Biochemist: The target is a beta-D-galactosidase from Lactobacillaceae, or possibly one domain of it, and the binder is an 89-residue minibinder.

Target sequence: MEFGLSKNHTNNIKVQERIQIALDWLDSKSTEELLAEKIGNKVISDGVELRFQSYDSREYDTMNYETHREHVDIHYMIKGAEWVRWADEGTADQVSEYDPEIEIQFFGHPKSQHGKALLTDRHYATFYPDDLHAAHGVVDGKIGHNRKVVVKVAIN

Starting binder: MIDLEKAVEELAEAARKNDIEKAEEIFKKILDELPEGELEEQLREIFERVAKAAVNIYIGFRLKQVAKEKHPELKEILAEIFRDFENLQ

Backbone model:
Amino acid sequence: MEFGLSKNHTNNIKVQERIQIALDWLDSKSTEELLAEKIGNKVISDGVELRFQSYDSREYDTMNYETHREHVDIHYMIKGAEWVRWADEGTADQVSEYDPEIEIQFFGHPKSQHGKALLTDRHYATFYPDDLHAAHGVVDGKIGHNRKVVVKVAIN
Amino acid sequence: MIDLEKAVEELAEAARKNDIEKAEEIFKKILDELPEGELEEQLREIFERVAKAAVNIYIGFRLKQVAKEKHPELKEILAEIFRDFENLQ
Repeated sequence: MEFGLSKNHTNNIKVQERIQIALDWLDSKSTEELLAEKIGNKVISDGVELRFQSYDSREYDTMNYETHREHVDIHYMIKGAEWVRWADEGTADQVSEYDPEIEIQFFGHPKSQHGKALLTDRHYATFYPDDLHAAHGVVDGKIGHNRKVVVKVAIN
Repeated sequence: MIDLEKAVEELAEAARKNDIEKAEEIFKKILDELPEGELEEQLREIFERVAKAAVNIYIGFRLKQVAKEKHPELKEILAEIFRDFENLQ
């Protein structure tokens, strides 16, 4: 399944190969092996960085949306459940300037077209540059503890 | 002179309530009292405590910008601290 603005469709071979490297690496590990990884960042190939995370899900009303300019995000759930939300660029007001040191720009909530998907064990969601996205969404108002990988795939 | 431990606890409480303006106010006072020789170590500890209390990532970004404005020479260290903040909530 794919969903997004048609102008944001990419056939960049390098980016697709990096996405494949990341998903193959994650699929080669058992859930137990992934849970044993330490929290933090791990480069597995040129332009492919895994960020192992541990956090509680959060209420949507407290969140901000984010964009990145130089990386594709893959949100890969090891164990847990959360809503991942996205919206098209231009549907929310920025609340920060782009910060190149952390490669993020923050936004408020979308005023129009947006979506969400339930991210559970071994599911992934991919967000391309300029996709507005917000993860960590609490499911059914029940805060849960999540172990997730965010893959940062460089576009250059 | 402030009680640093009490101020950091108040900062964590402001983060838990998502009270961004209050958190920035408290953090500015903390920054004025940190000894220069311990700045990096203290900032890492403070951001870790805030990460455990915070209910969104944006407050970590706002505090990073406050610290960077006062200590622009630490911009790369602050970026590392923020990346750790993102991983531990």

What does the site look like?

Structural biologist: It consists mostly of strands and loops. The target offers hydrophobic side chains at I39, V95, I102, I104 and F106, acidic ones at E66, D99 and E101, and basic ones at R51 and R58. N41, Q53, S54, T62 and N64 supply hydrogen-bonding groups. The binder meets these with helices 4 and 5, the loop before helix 4, and its C-terminus. All structures and outcomes here come from computation, with nothing measured experimentally.

Biochemist: The first trial is V55G, in that binder loop. What happens?

Structural biologist: The modelled interaction is about unchanged, so the starting design remains the running best. Valine rests against the target's T62 and hydrogen-bonds to it through the backbone. Glycine gives up both but makes a backbone hydrogen bond to the target's R58, which may compensate.

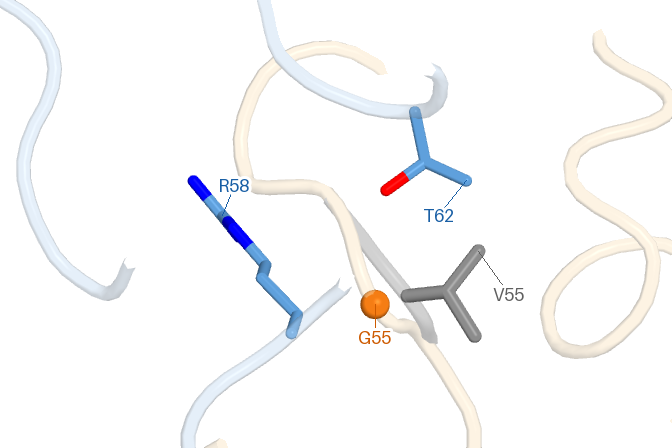
V55G near the target's R58 and T62, with the old side chain gray, the new one orange and target residues blue. The close-ups each come from a single predicted structure, whose polar contacts are dashed; a bond that most other predictions lack is treated as absent in the text.

Biochemist: And I57P, at the start of helix 4?

Structural biologist: The predicted effect is positive, and this becomes the running best. Isoleucine packs against the target's F106, whereas proline only grazes R58, F106 and H136. Elsewhere, binder N18 gains a hydrogen bond to the target's T62 backbone, and binder V55 engages R58. Proline suits a helix's first turn, so it may help by shaping the preceding loop.

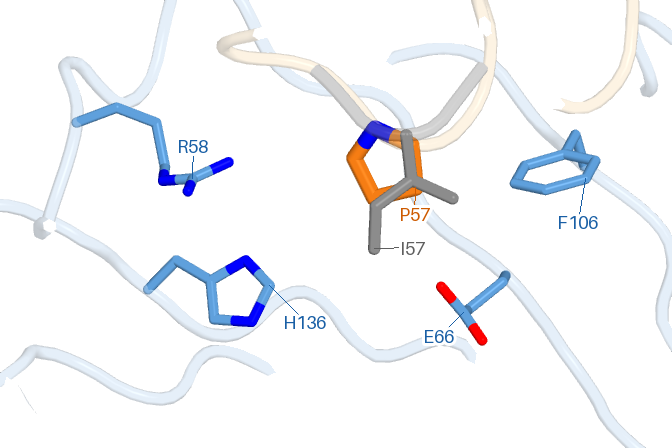
I57P with the target's R58, E66, F106 and H136.

Biochemist: What about its neighbour, with Y58L?

Structural biologist: There is little predicted change, and tyrosine stays. Leucine keeps the packing on the target's V95 and F106, but loses N64 and the hydrogen bond to the V95 backbone. Binder P57 and F61 pick up hydrophobic contacts, so nonpolar packing may cover the loss.

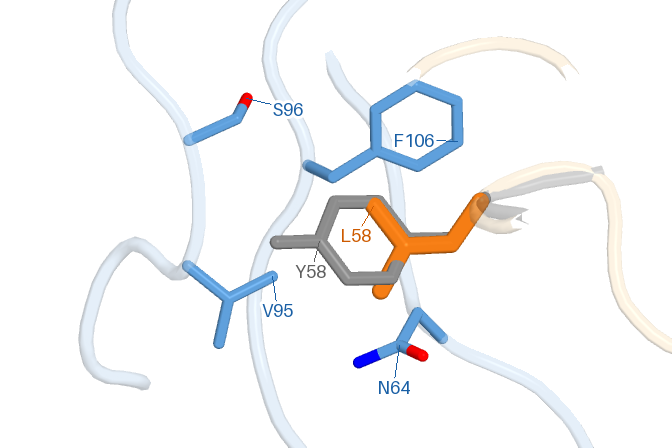
Y58L with the target's N64, V95, S96 and F106.

Biochemist: How does M1G fare, at the binder's N-terminus?

Structural biologist: The modelled interaction gets stronger, so the running best now carries M1G and I57P. Neither methionine nor glycine makes steady contact with the target, and binder A79 actually stops packing on the target's E101. The contacts don't explain this gain.

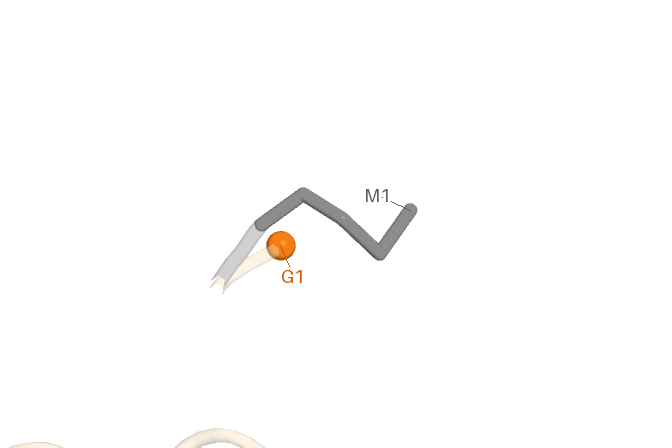
M1G, with no target residue close enough to draw.

Biochemist: Next is L88N, at the end of helix 5.

Structural biologist: Its predicted effect is negative, so leucine stays. Leucine only brushes the target's I39, S54 and Y55, while asparagine packs on I39. Some contacts appear elsewhere, but binder N18, V55 and N56 lose ones with the target's T62, R58 and M63, respectively. The cost may be indirect, since asparagine supports a helix less well than leucine.

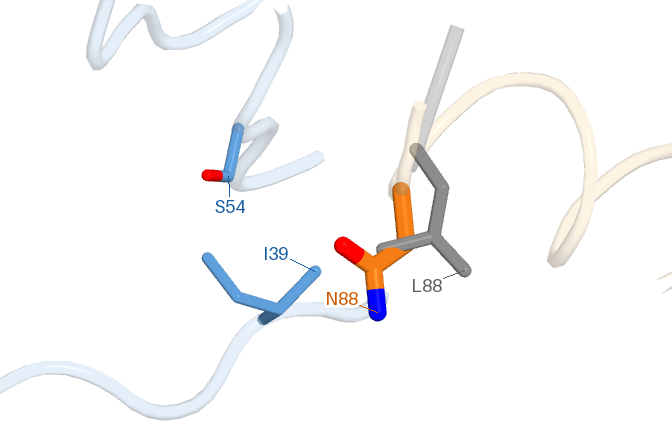
L88N with the target's I39 and S54.

Biochemist: What does F82W do, further back in that helix?

Structural biologist: It leaves the modelled interaction about the same and isn't kept. Phenylalanine lies against the target's I102 and I104. Tryptophan touches I102 and F106 instead, while binder F61 takes over I104. This hydrophobic patch seems to accommodate either aromatic ring.

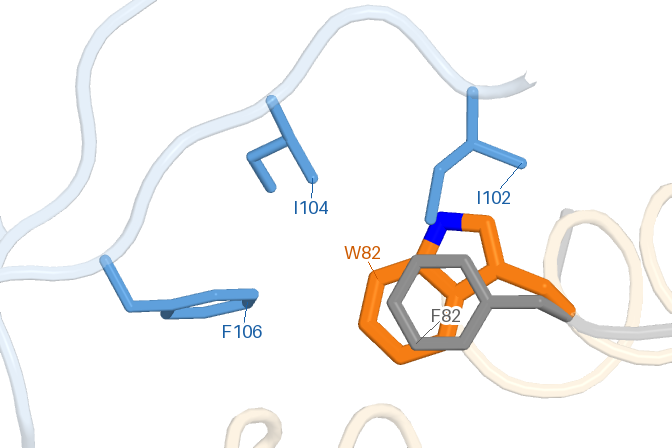
F82W with the target's I102, I104 and F106.

Biochemist: And N87R, also in helix 5?

Structural biologist: The modelled interaction gets much weaker, so asparagine stays. It hydrogen-bonds to the target's N41 and Q53, packs on Q53, and pairs its backbone with that of S54. Arginine replaces all this with packing on I39 and G40. A short amide, able to donate and accept hydrogen bonds, probably fits these partners better than a long cation.

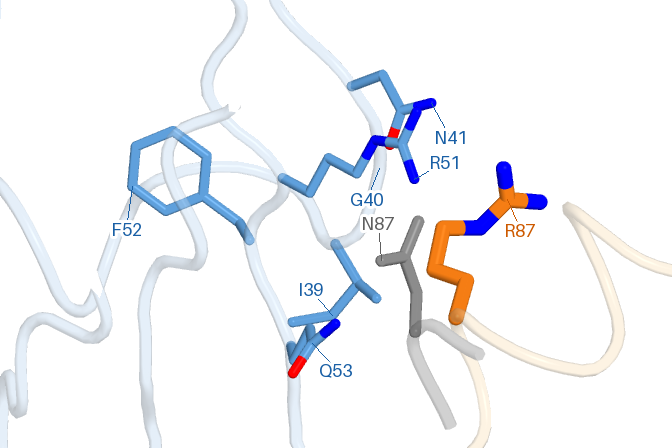
N87R with the target's I39, G40, N41, R51, F52 and Q53.

Biochemist: Back in the binder's loop, what comes of V55S?

Structural biologist: The predicted effect is strongly negative, and valine stays. In the running best, it packs on the target's R58 and T62, with a backbone hydrogen bond to T62. Serine leaves T62 and hydrogen-bonds to R58 and H136, while binder N56 and Q89 lose hydrogen bonds to the target's N64 and R58. Glycine left T62 without penalty in the starting design, so these wider losses may matter more.

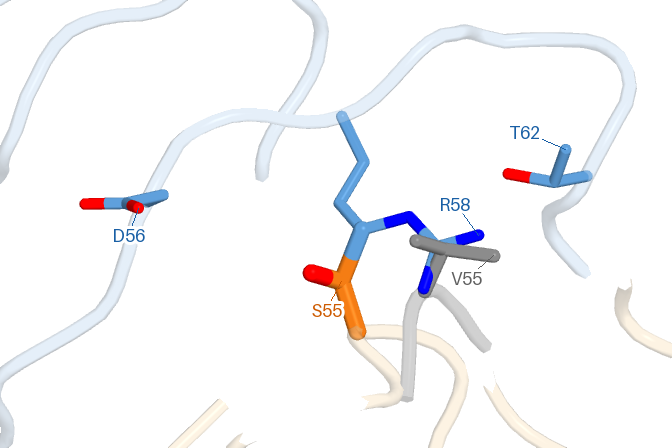
V55S with the target's D56, R58 and T62.

Biochemist: What about the charge reversal E40K, in helix 3?

Structural biologist: It makes the modelled interaction much weaker and is dropped. Neither side chain has a steady target contact, yet binder N18, V55 and N56 lose hydrogen bonds to the target's T62 and N64. The charge might disturb the binder's own structure, but local contacts offer no explanation.

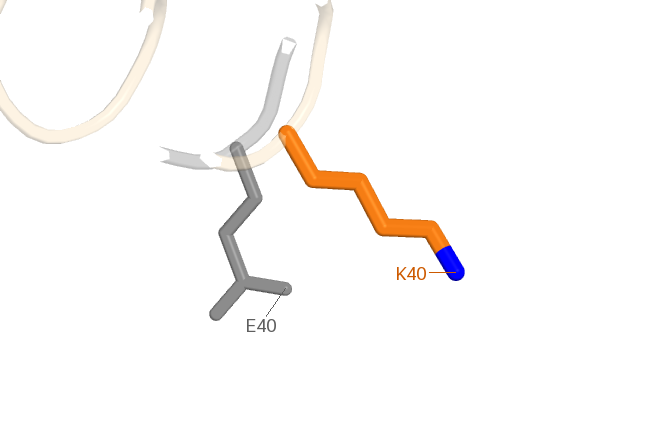
E40K, with no target residue near enough to show.

Biochemist: Then there is K75I, in helix 5.

Structural biologist: The predicted effect is neutral, so the running best is unchanged. Both residues pack against the target's E101, and binder A79 joins in after the substitution. Lysine makes no salt bridge here, which may be why its charge is dispensable.

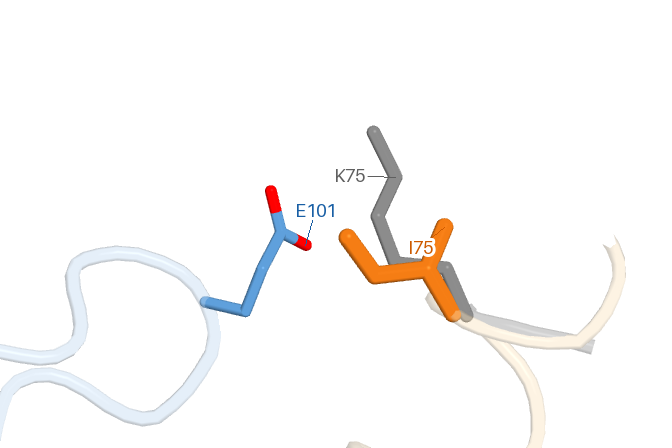
K75I beside the target's E101.

Biochemist: How does V55I compare with the running best?

Structural biologist: The modelled interaction is weaker, so valine remains. Isoleucine still packs on the target's R58 and T62, but its backbone hydrogen bond moves from T62 to R58. Glycine made that switch harmlessly in the starting design, so the switch alone is a poor explanation. The extra bulk may sit awkwardly in this loop.

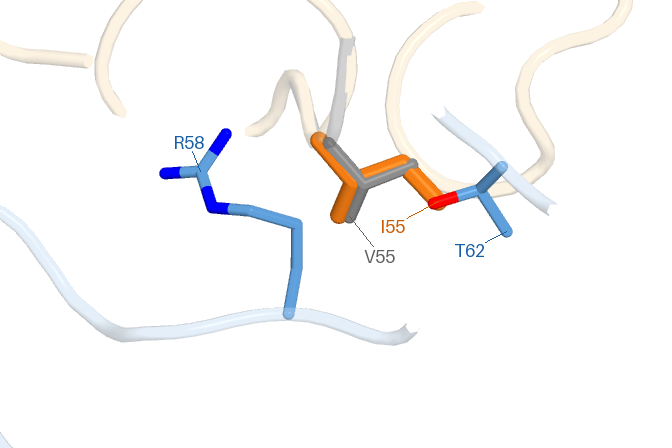
V55I with the target's R58 and T62.

Biochemist: And A54S, just before it?

Structural biologist: The prediction hardly moves, and alanine is retained. Either residue makes only glancing contact with the target's R58, and the added hydroxyl finds no target partner. Binder P57 gains packing on the target's M63, without evident benefit.

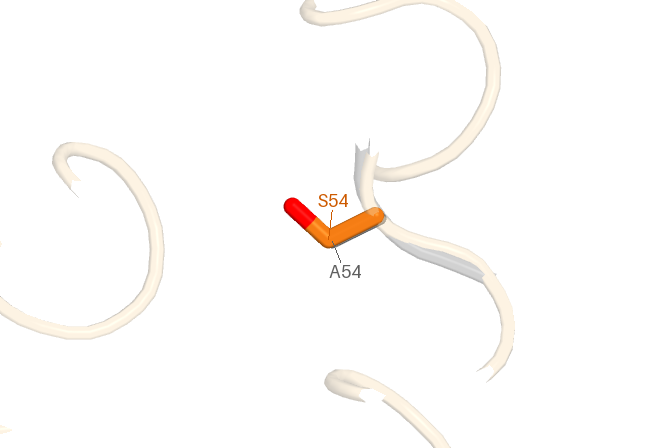
A54S, with no target residue within drawing range.

Biochemist: What happens with Q89D, at the binder's C-terminus?

Structural biologist: The predicted effect is heavily negative, so glutamine stays. It hydrogen-bonds to the target's R58 and, through its backbone, to H136. With aspartate the binder shifts position. The new residue makes a salt bridge with the target's K148 and hydrogen bonds to H68, H136 and K152, but sits near the like-charged E66. Binder N18, V55 and N56 also lose hydrogen bonds to the target's T62 and N64. The repulsion and displacement probably outweigh the gains.

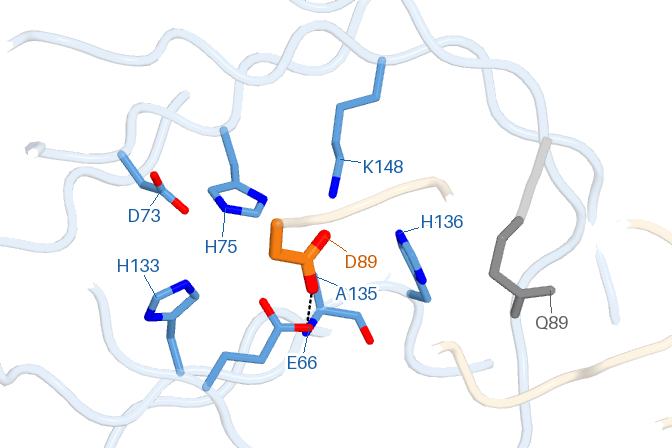
Q89D, with the old binder laid onto the new pose, near the target's E66, D73, H75, H133, A135, H136 and K148.

Biochemist: What about F61R, in helix 4?

Structural biologist: The modelled interaction becomes far weaker, and the substitution is rejected. Phenylalanine packs against the target's S96, D99, I102 and F106. With arginine, the prediction cannot place the binder reliably, so there are no new contacts to interpret. Despite the acidic D99 nearby, this spot probably needs a nonpolar surface against I102 and F106.

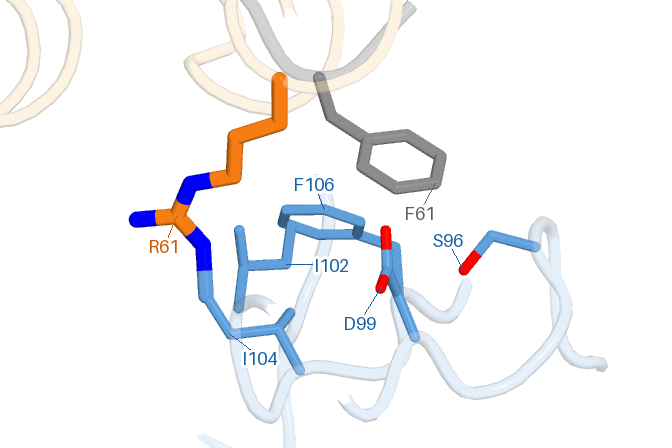
F61R with the target's S96, D99, I102, I104 and F106.

Biochemist: And E86L, in helix 5?

Structural biologist: No real change is predicted, so glutamate remains. It forms a salt bridge with the target's R51 but also lies near the acidic E66. Leucine has neither interaction and just skims Q53. Losing an attraction and a repulsion together may roughly cancel out.

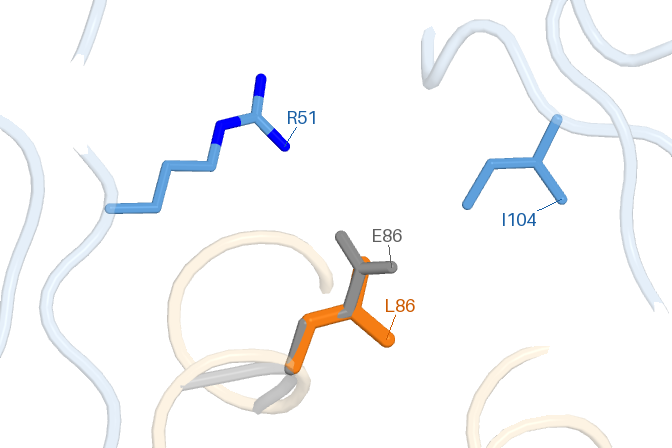
E86L with the target's R51 and I104.

Biochemist: How does F82L turn out?

Structural biologist: The predicted effect is markedly negative, and phenylalanine stays. Leucine keeps the target's I102 but loses I104, and binder Q89 loses its backbone hydrogen bond to H136. Tryptophan also left I104, but it reached F106 while binder F61 filled in. Leucine gets no such compensation, which suggests that the position needs a large aromatic side chain.

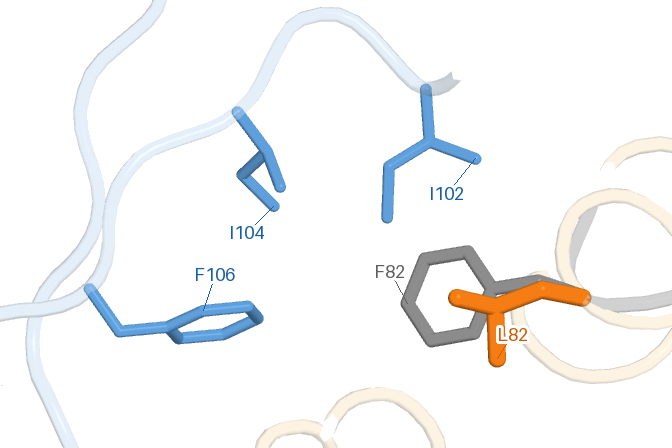
F82L with the target's I102, I104 and F106.

Biochemist: What does the N87Y trial show?

Structural biologist: The modelled interaction weakens sharply, so asparagine is kept. Tyrosine packs on the target's I39 and Q53 but loses the hydrogen bonds to N41, Q53 and S54. Binder N18, V55 and N56 also lose hydrogen bonds to the target's T62 and N64. As with arginine, bulk seems a poor replacement for a well-placed amide.

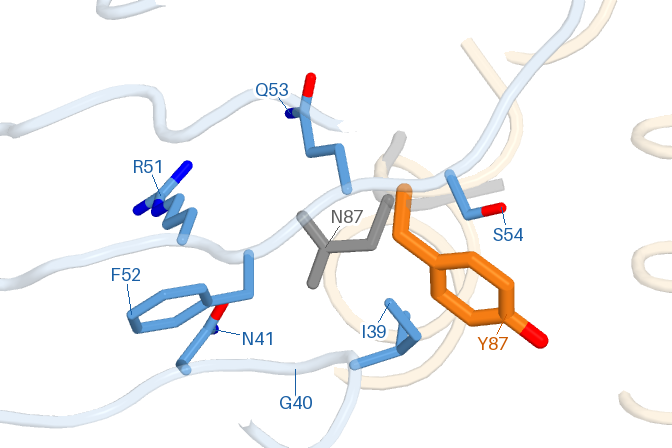
N87Y with the target's I39, G40, N41, R51, F52, Q53 and S54.

Biochemist: Which design comes out best overall?

Structural biologist: The one carrying I57P and M1G. Its modelled interaction is much stronger than the starting design's, and its interface is predicted with confidence.

Final binder: GIDLEKAVEELAEAARKNDIEKAEEIFKKILDELPEGELEEQLREIFERVAKAAVNPYIGFRLKQVAKEKHPELKEILAEIFRDFENLQ

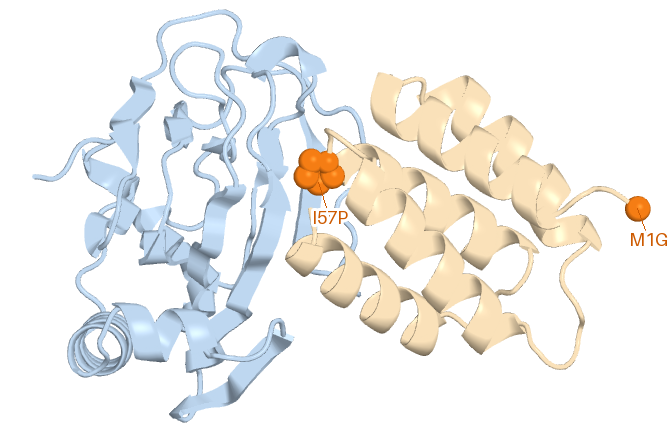
The whole final complex, with the target pale blue, the binder pale orange and side chains that differ from the start as orange spheres.

Biochemist: So what does this target want from a binder?

Structural biologist: The predictions favor aromatic side chains at binder positions 61 and 82, covering the target's I102, I104 and F106. That means phenylalanine at 61, and phenylalanine or tryptophan at 82. They also favor neutral amides at the binder's C-terminal end, with N87 facing the target's N41, Q53 and S54, and Q89 reaching R58 and H136. Leucine is preferred to asparagine between them.

Around the target's R58, T62 and N64, they favor binder V55 and the hydrogen bonds of N18 and N56, with proline starting helix 4. Binder K64 pairs with the target's D99, though neither it nor N18 nor N56 is tested by substitution. Binder positions 54, 58, 75 and 86 tolerate the alternatives tried. Away from the interface, glycine at 1 and glutamate at 40 are favored for unclear reasons.

The binder changes that the predictions disfavor are arginine at 61, leucine at 82, bulky residues at 87, aspartate at 89, serine or isoleucine at 55, and lysine at 40.